# Editing a nanobody against an Adhaeribacter phosphohistidine phosphatase

Target, phosphohistidine phosphatase from Adhaeribacter: MRYHLFICRHAKAENPTFHQADYDRDLTEQGRLEASQAGEWLQQSGHKPDLIVCSSARRTLSTASIIANKINYYQRDILSIRELYDSTKTKLLHYLTKIDKNHSNVLLVGHNPGVSMLIATLCNTNRGNVPTGSVHHLWFEMEEWNQLEYTKTSGYETNIVAS

Starting nanobody, numbered sequentially along the chain: QVQLQESGGGLVQAGGSLRLSCAASGHTSNLNLMGWFRQAPGKEREFVGAIVRSDDSTSYADSVKDRFTISRDNAKNTVYLEMNNLKPEDTAVYYCAAEDLYYYGSPDGVTAQYWGQGTQVTVSS

A model of the two together, with the target as the first chain:
């Protein structure tokens, strides 16, 4: 059975300050445009996510929310998970392996370096740090998500434009 | 629990450059925000710039924007401040500051979780 994984690094966020907790930093206007464009790209892919999962940080939730609007995914169905806020690629991978097999199209919105390392691990190829708002579409021939770490990626595409 | 040590301060002529370093030691695994403040004699401490560990996002005070650059080396838990085109008004004690990932932030924007001892930068005309 084909499973689709979309990994997104949150869109461009406000500059950091000692005035505000990092958890609460939200998207810039440019970031909101990036998230909208990511949603448009994903909508055009023809593989609508049946599960959206994000870190509970403001910037990742805002990114997920904008994408959800573009693809007509119900906002309250977004899974906002606190434990993904500071996640390594190992924690992200473990979370993904526990996803119910009835979800065959999953969008994960997270943070660097975790998402970049996760993509590199799953593709067995170092692609460097991914930019904000980028979406990385991987697909797998497997029976359920608990096979993810042992299944070779069958394909990969991304919305990043080569410069 | 976390100790910050600045280095690289000194005397420089106006128009010159300096590079400050801040090395973090101790329980550094949760550090996220690191940055610099400065305090001139008789003035309040003011924000200079910051960088987050997780995504390398930076911010700068308007007075130093385009002249100062913050960077970091995660392997060494070190943050750098490259100061170019220095002016006499940049004369101050420069303090390294840092916060853990889950730290609240401060309403006044000049209080941080961890502080270094400071390093003097003097810019002569």
């Amino acid at each position: 059975m084909r499973y689709h994984l979309f990994i997104c690094r949150h869109a461009k966020a406000e500059n950091p300050t000692f005035h505000q907790a990092d958890y609460d930093r939200d998207l810039t206007e440019q970031g909101r445009l990036e998230a909208s464009q990511a949603g448009e790209w994903l909508q055009q892919s023809g593989h609508k996510p049946d599960l959206i999962v994000c870190s509970s940080a403001r910037r990742t939730l805002s990114t997920a929310s904008i994408i959800a609007n573009k693809i007509n995914y119900y906002q309250r169905d977004i899974l906002s998970i606190r434990e993904l806020y500071d996640s390594t690629k190992t924690k992200l991978l473990h979370y993904l392996t526990k996803i119910d097999k009835n979800h065959s199209n999953v969008l994960l919105v997270g943070h660097n370096p975790g998402v970049s390392m996760l993509i590199a691990t799953l593709c067995n190829t170092n692609r460097g740090n991914v930019p904000t708002g980028s979406v990385h579409h991987l697909w797998f021939e497997m029976e359920e998500w608990n096979q993810l770490e042992y299944t070779k990626t069958s394909g990969y595409e991304t919305n990043i434009v080569a410069s | 629990q976390v100790q910050l040590q600045e280095s690289g301060g000194g005397l420089v002529q106006a128009g010159g450059s300096l590079r400050l370093s801040c090395a973090a030691s101790g329980h550094t695994s949760n550090l996220n925000l690191m940055g610099w403040f400065r305090q001139a004699p008789g003035k309040e401490r003011e924000f200079v710039g910051a960088i987050v560990r997780s995504d390398d996002s930076t911010s700068y005070a308007d007075s130093v924007k385009d002249r100062f650059t913050i960077s970091r080396d995660n392997a060494k838990n070190t943050v750098y401040l490259e100061m170019n085109n220095l002016k006499p008004e940049d004369t101050a004690v420069y303090y390294c500051a840092a916060e853990d990932l889950y730290y609240y932030g401060s309403p006044d924007g000049v209080t941080a979780q961890y502080w270094g001892q400071g390093t003097q930068v003097t810019v002569s005309s």

All structures and outcomes here were computed by a prediction model, and real binding may differ.

## S59T and A112S

The first variant combined S59T in CDR2 with A112S in CDR3 and ranked far worse than its parent, the starting design. The binder's Ser59 had rested against the target's Pro16 and hydrogen-bonded to its backbone, while Ala112 lay against target Phe18. The variant could not be placed reliably, so it was unclear whether the added methyl, the added hydroxyl or both were responsible.

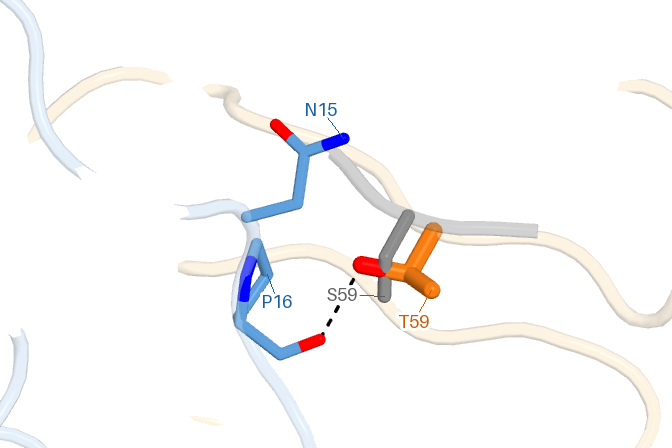
S59T beside target Asn15 and Pro16, with the old side chain in gray, the new one in orange and target residues in blue. In every panel, a dashed line is a polar contact in that particular model; some don't hold up in repeat predictions, and the text doesn't count them.

## D55E

With D55E in CDR2, predicted affinity rose, and this variant became the parent. Asp55 had formed a salt bridge with the target's Arg25, whereas the longer glutamate found no lasting partner. Nearby, however, the binder's Arg53 gained a salt bridge to target Asp86. The benefit may therefore have been indirect, arising from how the loop settled.

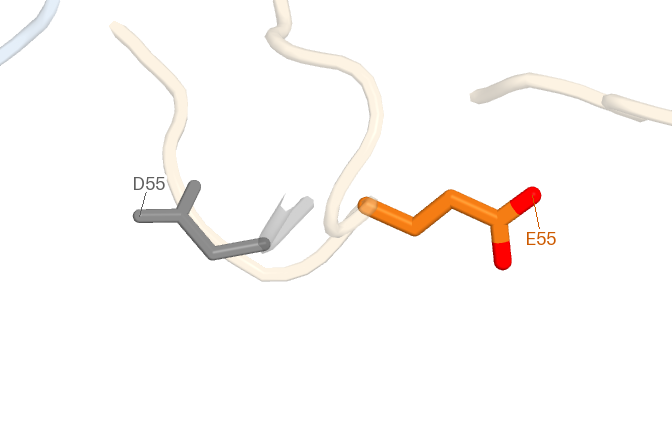
D55E, with the old binder laid onto the new pose and no target residue near enough to draw.

## N32R and P107S

Pairing N32R in CDR1 with P107S in CDR3 gave a variant that ranked worse. Asn32 had hydrogen-bonded to the target's Asp22. Arginine formed salt bridges with target Asp22 and Asp86, but also approached target Arg25 and Arg59, where repulsion may have outweighed the gain. At binder position 107, a glancing contact with target His19 became a hydrogen bond from the serine's backbone. Neither edit was kept.

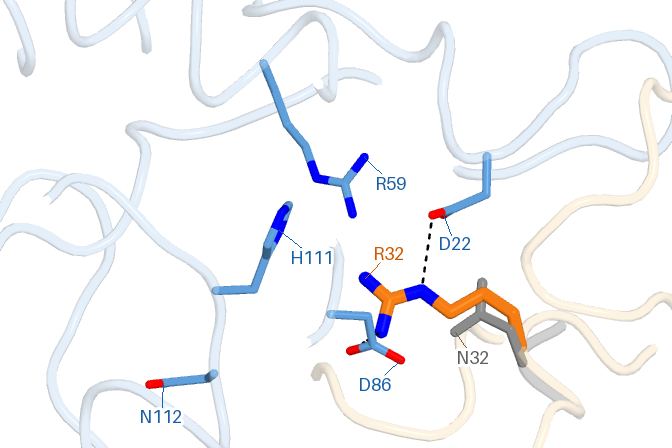
N32R among target Asp22, Arg59, Asp86, His111 and Asn112.

## V52W

Predicted affinity fell sharply with V52W. In the parent, this CDR2 valine sat against the ring of the target's Pro16, a compact nonpolar pairing. With tryptophan, the model found no dependable arrangement of the complex. The indole was probably too large for the space, and the edit was dropped.

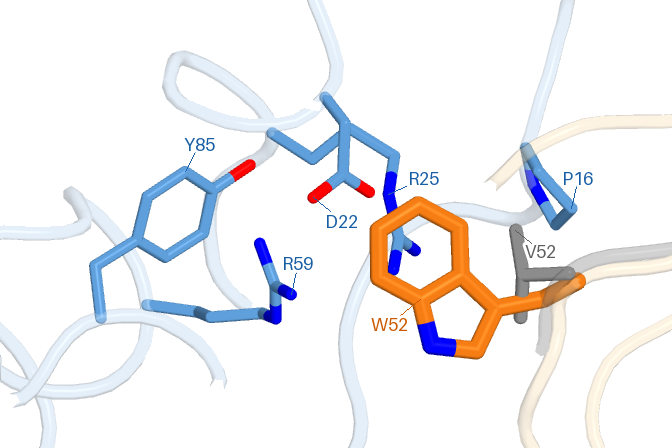
V52W with target Pro16, Asp22, Arg25, Arg59 and Tyr85.

## G35I

G35I in CDR1 ranked far worse than the parent. Gly35 had only brushed the target's Phe18, and the variant gave no trustworthy complex to inspect. A glycine can matter for the room it leaves, and isoleucine may have filled space that the target's ring needed.

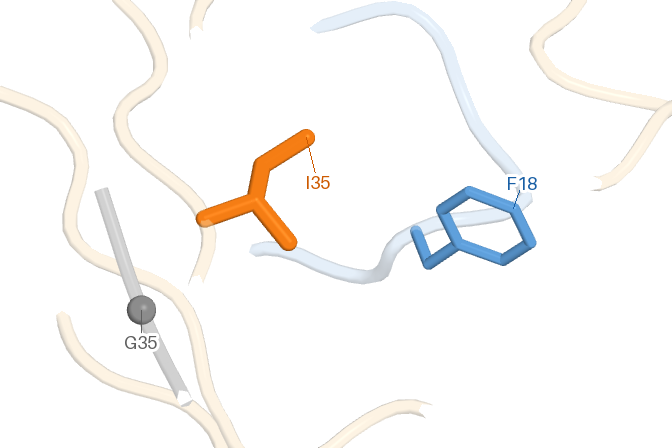
G35I next to target Phe18.

## V52T and T111S

The modelled interface improved with V52T in CDR2 and T111S in CDR3, and both were carried forward. Threonine, close to valine in size and shape, maintained the contact with target Pro16. Ser111 grazed target Phe18, just as Thr111 had. These contacts did not explain the gain or reveal which edit supplied it.

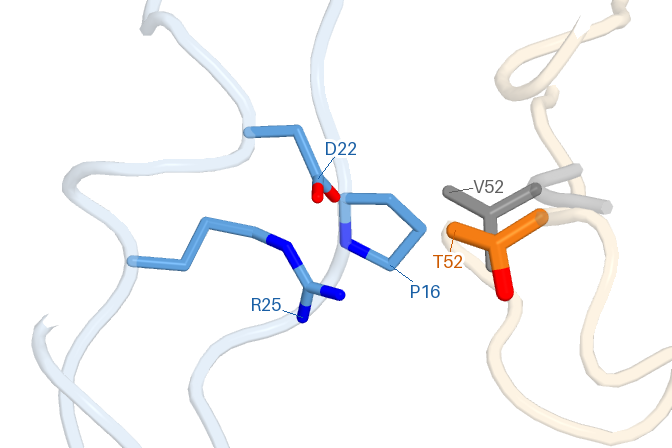
V52T with target Pro16, Asp22 and Arg25.

## M34V and A97V

Together, M34V in CDR1 and A97V in CDR3 lowered predicted affinity steeply. Ala97 had pressed against the target's Phe18, which Met34 scarcely reached. No reliable pose emerged for the variant. A branched valine at 97 could have crowded the ring, although shortening residue 34 might also have disturbed the nanobody's core.

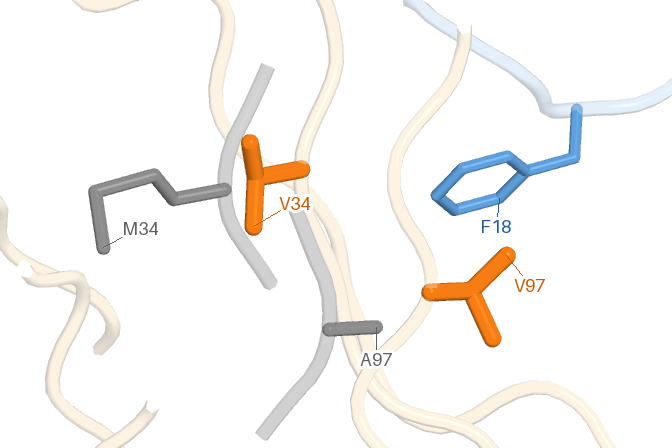
A97V and M34V near target Phe18.

## S57Y and A97M

A variant carrying S57Y in CDR2 and A97M in CDR3 ranked much worse. Ser57 had been in faint contact with target Pro16 and Arg25, while Ala97 bordered target Phe18. Both replacements added considerable bulk, making crowding a plausible cause, but the predicted complex was too uncertain to show it.

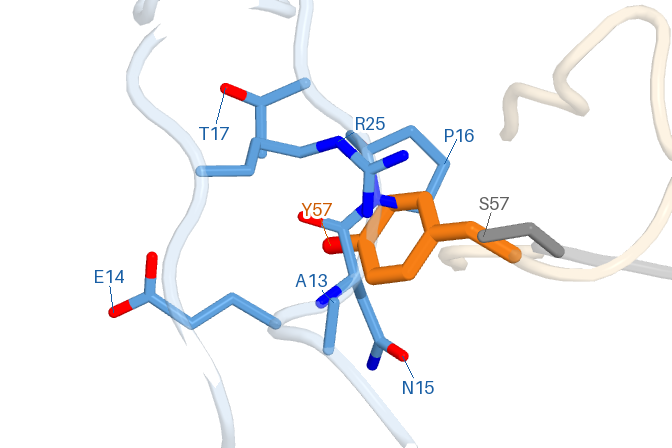
S57Y, with the variant laid onto the earlier design's pose, beside target Ala13 through Thr17 and Arg25.

## S57D and S106K

S57D in CDR2 and S106K in CDR3 raised predicted affinity, producing a new parent. Asp57 settled against target Pro16 and formed a salt bridge with target Arg25, residues that serine had only skimmed. At binder position 106, a hydrogen bond between backbones with target Phe18 gave way to one from lysine to the backbone of target His19.

Elsewhere, the binder's Phe47 gained contact with target Thr17, and its Ala50 with target Phe18. Binder Asn32 switched its hydrogen bond from target Asp22 to Tyr85, while binder Leu101 lost a backbone hydrogen bond to that tyrosine and Tyr102 stopped leaning on it. Giving Arg25 an acidic partner again may have helped, but the edits were not tested separately.

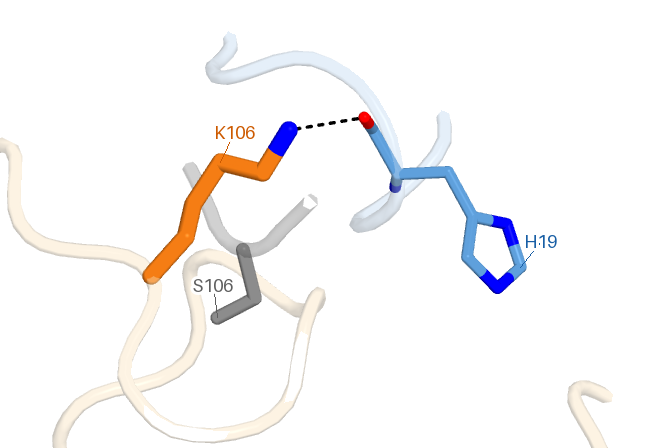
S106K beside target His19, with the old binder laid onto the new pose.

## D57H and L101I

The modelled interface deteriorated badly under D57H in CDR2 and L101I in CDR3. His57 still met target Pro16 but lacked the salt bridge to Arg25. Ile101 retained target Tyr85, yet lost leucine's contact with Asp86 and its backbone hydrogen bond to Arg82. The whole pose shifted, and despite new hydrogen bonds elsewhere, the binder's Phe47 and Glu99 came away from target Phe18. The damage thus seemed to extend beyond the edited sites.

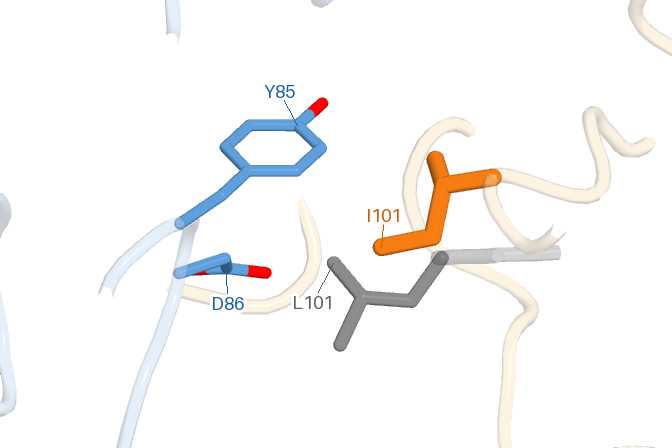
L101I with target Tyr85 and Asp86.

## L33F and S59T

Combining L33F in CDR1 with S59T in CDR2 sent predicted affinity far below the parent's. Phe33 kept leucine's contacts with target Pro16, Thr17 and Phe18, and also reached Asp22. Thr59 stayed against target Asn15 and Pro16 but lost serine's hydrogen bond to the Pro16 backbone. Among other changes, binder Phe47 left target Thr17, and binder Glu99 lost its hydrogen bond to the target's Asp22 backbone. Extra bulk at either site may have unsettled a close fit.

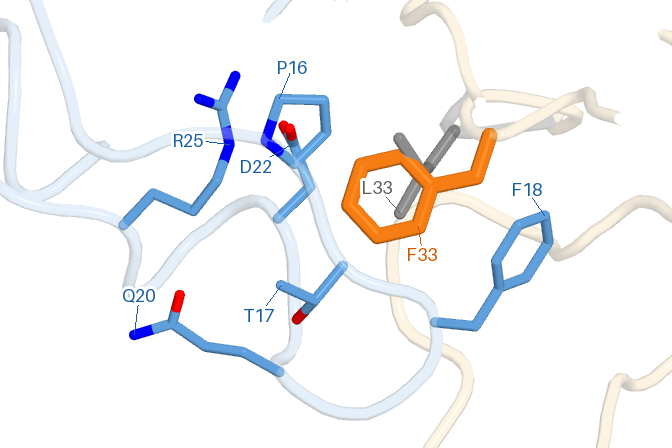
L33F amid target Pro16, Thr17, Phe18, Gln20, Asp22 and Arg25.

## L33G

On its own, L33G ranked far worse. Where leucine had spanned target Pro16, Thr17 and Phe18, glycine made only marginal contact with Phe18. The binder also lost the salt bridge from Asp57 to target Arg25 and the contact from Ala97 to target Phe18. This suggested that leucine both covered the target loop and helped position it for other partners.

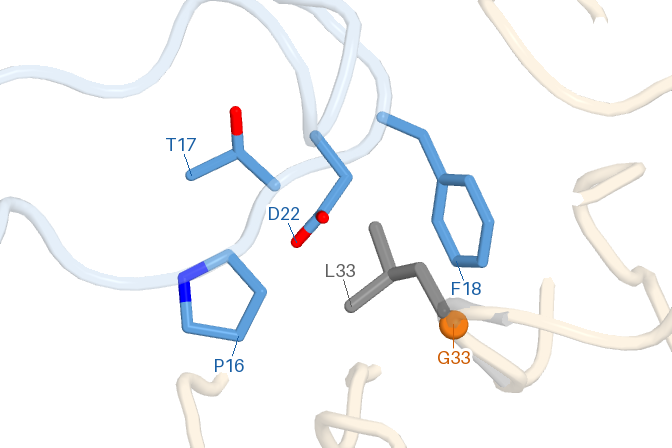
L33G with target Pro16, Thr17, Phe18 and Asp22.

## A97S and S111Y

Two CDR3 edits, A97S and S111Y, brought a large fall in predicted affinity. In this parent, Ser111 hydrogen-bonded to the target's Phe18 backbone through both its own backbone and its side chain, and lay against target Ala21. Tyrosine exchanged all that for contact with target His19. Ser97 still met Phe18, but introduced a polar group beside a nonpolar ring. Either change could have been costly.

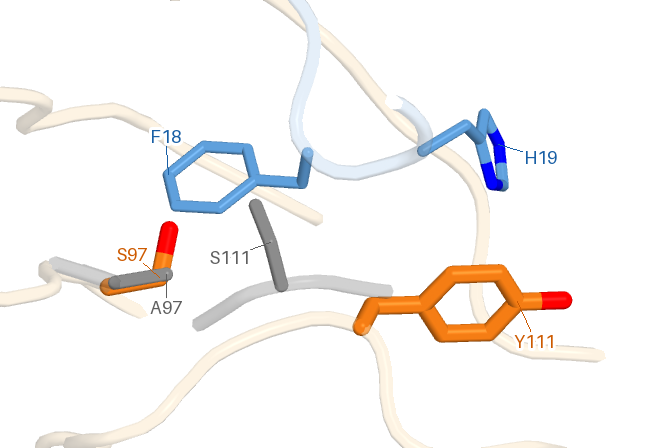
S111Y and A97S near target Phe18 and His19, with the old binder laid onto the new pose.

## L33V and T58V

With L33V in CDR1 and T58V in CDR2, the modelled interface deteriorated markedly. Val33 held on to target Pro16 and Phe18 but traded Thr17 for Asp22. Binder residue 58 remained at the fringe of target Asn15 and Pro16. Although binder Asn32 gained a hydrogen bond to Asp22, Leu101 and Tyr102 lost theirs to target Arg82 and Asp86, respectively. The shorter side chain at 33 was a plausible cause, though not an isolated one.

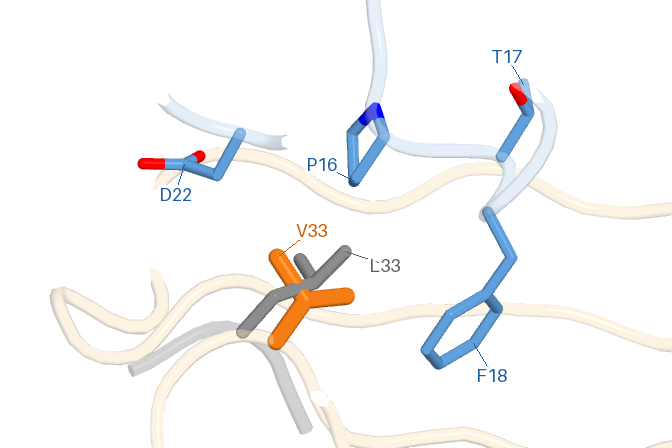
L33V beside target Pro16, Thr17, Phe18 and Asp22.

## N32W and S59Y

N32W in CDR1 plus S59Y in CDR2 ranked far below the parent. Asn32 had hydrogen-bonded to target Tyr85, and Ser59 to the backbone of target Pro16. The variant's placement was too uncertain to assign new contacts. Large aromatic rings may simply not have fitted where these small polar groups approached the target.

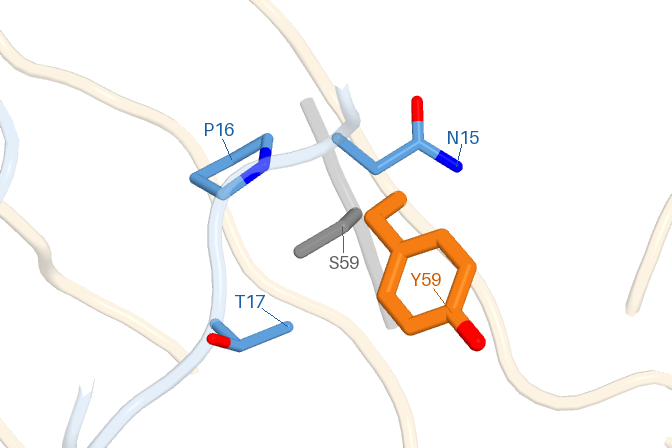
S59Y with target Asn15, Pro16 and Thr17.

## R53F

Predicted affinity dropped heavily after R53F in CDR2. Arginine's salt bridge to target Asp86 disappeared, and the uncharged ring found no consistent contact. The binder's Glu55 picked up target Arg9 and His10, but its Asp56 lost a salt bridge to Arg9 and its Ser54 lost contact with target Asn112. As a lone edit, this gave good reason to think that the charge pair with Asp86 mattered.

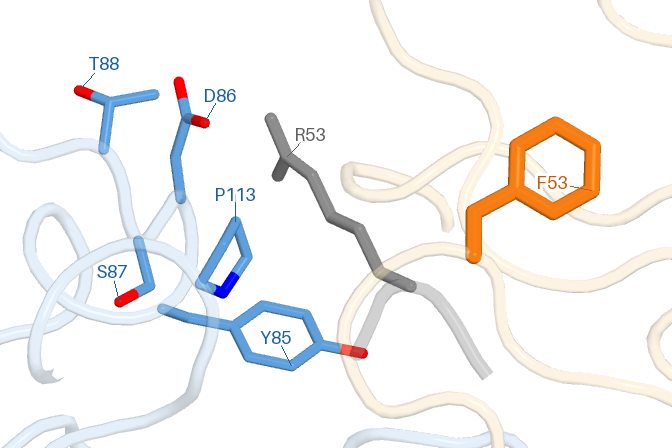
R53F near target Tyr85, Asp86, Ser87, Thr88 and Pro113.

## V110Y

V110Y in CDR3 left predicted affinity essentially unchanged, so the parent kept its valine. Tyrosine preserved the contact with target Phe18 and extended to His19. The position apparently had room for a ring, but touching more of the target brought no clear benefit.

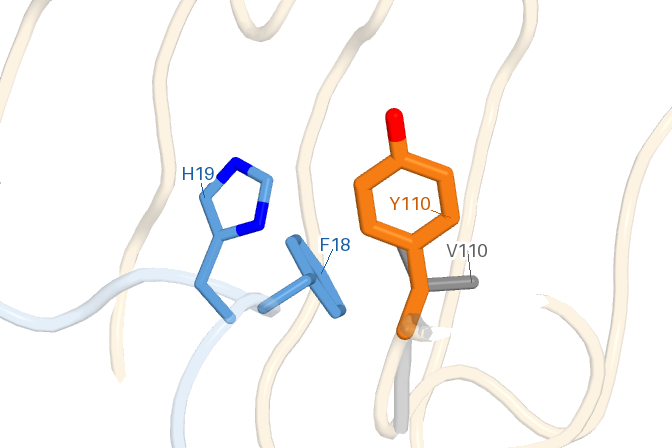
V110Y beside target Phe18 and His19.

## E99K

The charge reversal E99K in CDR3 ranked far worse. Glu99 had lain against target Phe18 and Asp22, hydrogen-bonding to the Asp22 backbone despite their like charges. Lysine removed that repulsion, stayed against Phe18 and bonded instead to the backbones of target Thr17, Phe18 and Gln20.

The binder's Tyr102 and Tyr104 gained contacts, but its Asn32, Phe47 and Ala50 lost theirs with target Tyr85, Thr17 and Phe18, respectively. Glutamate's place in the surrounding network was perhaps worth more than its charge mismatch cost.

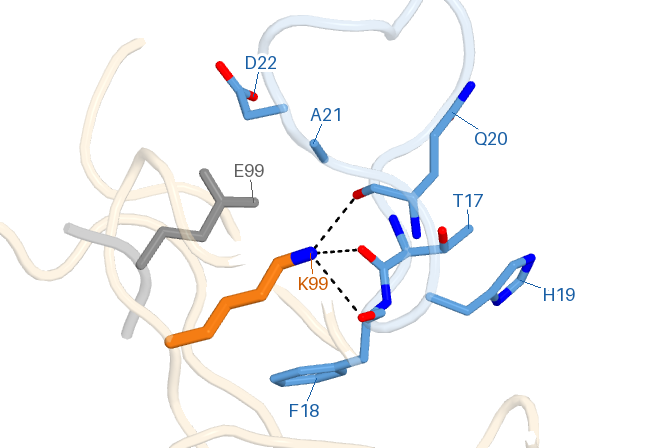
E99K along target residues Thr17 through Asp22.

## The resulting design

The best design was the variant that added S57D and S106K to D55E, V52T and T111S. It ranked far better than the start, and its interface was predicted with confidence.

Final sequence: QVQLQESGGGLVQAGGSLRLSCAASGHTSNLNLMGWFRQAPGKEREFVGAITRSEDDTSYADSVKDRFTISRDNAKNTVYLEMNNLKPEDTAVYYCAAEDLYYYGKPDGVSAQYWGQGTQVTVSS

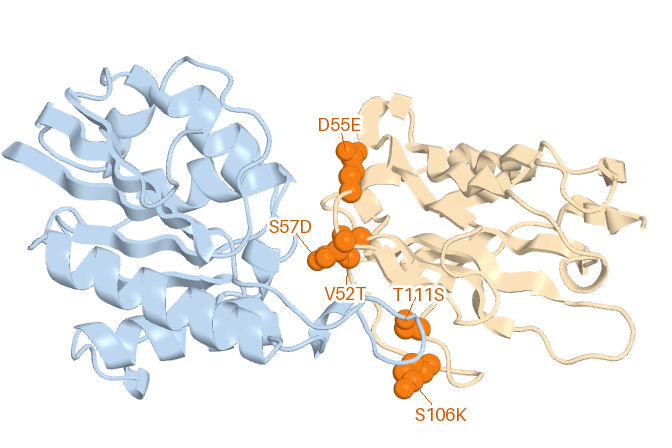
The whole final complex, with the target in pale blue, the binder in pale orange and side chains that differ from the start as orange spheres.

## What this target wants from a binder

The predictions favored a snug, largely nonpolar cradle for the target's Phe18, lined by binder Leu33, Phe37, Phe47, Ala50, Ala97, Val110 and Ala112, with Gly35 apparently leaving room. Leucine fared best at 33. Every variant that replaced Ala97 ranked far worse, though each carried a second edit. Around target Pro16, compact binder side chains were preferred: threonine or valine at 52, and a backbone-bonding serine at 59, which was likewise never edited alone.

Around that core, the predictions favored complementary charges, with binder Arg53 facing target Asp86, Asp57 facing target Arg25 and Asp56 facing target Arg9. The binder's Glu99, Lys106 and Ser111 hydrogen-bonded to the target loop's backbone, while its Asn32, Leu101, Tyr102 and Tyr104 engaged the patch formed by target Arg82, Tyr85 and Asp86.

The clearest things to avoid, by these predictions, were bulk at binder positions 35 and 52, stripping the side chain from 33, replacing Arg53 with a nonpolar ring and swapping Glu99 for lysine. Preserving the fit around target Pro16 and Phe18 appeared to matter more than simply adding contacts.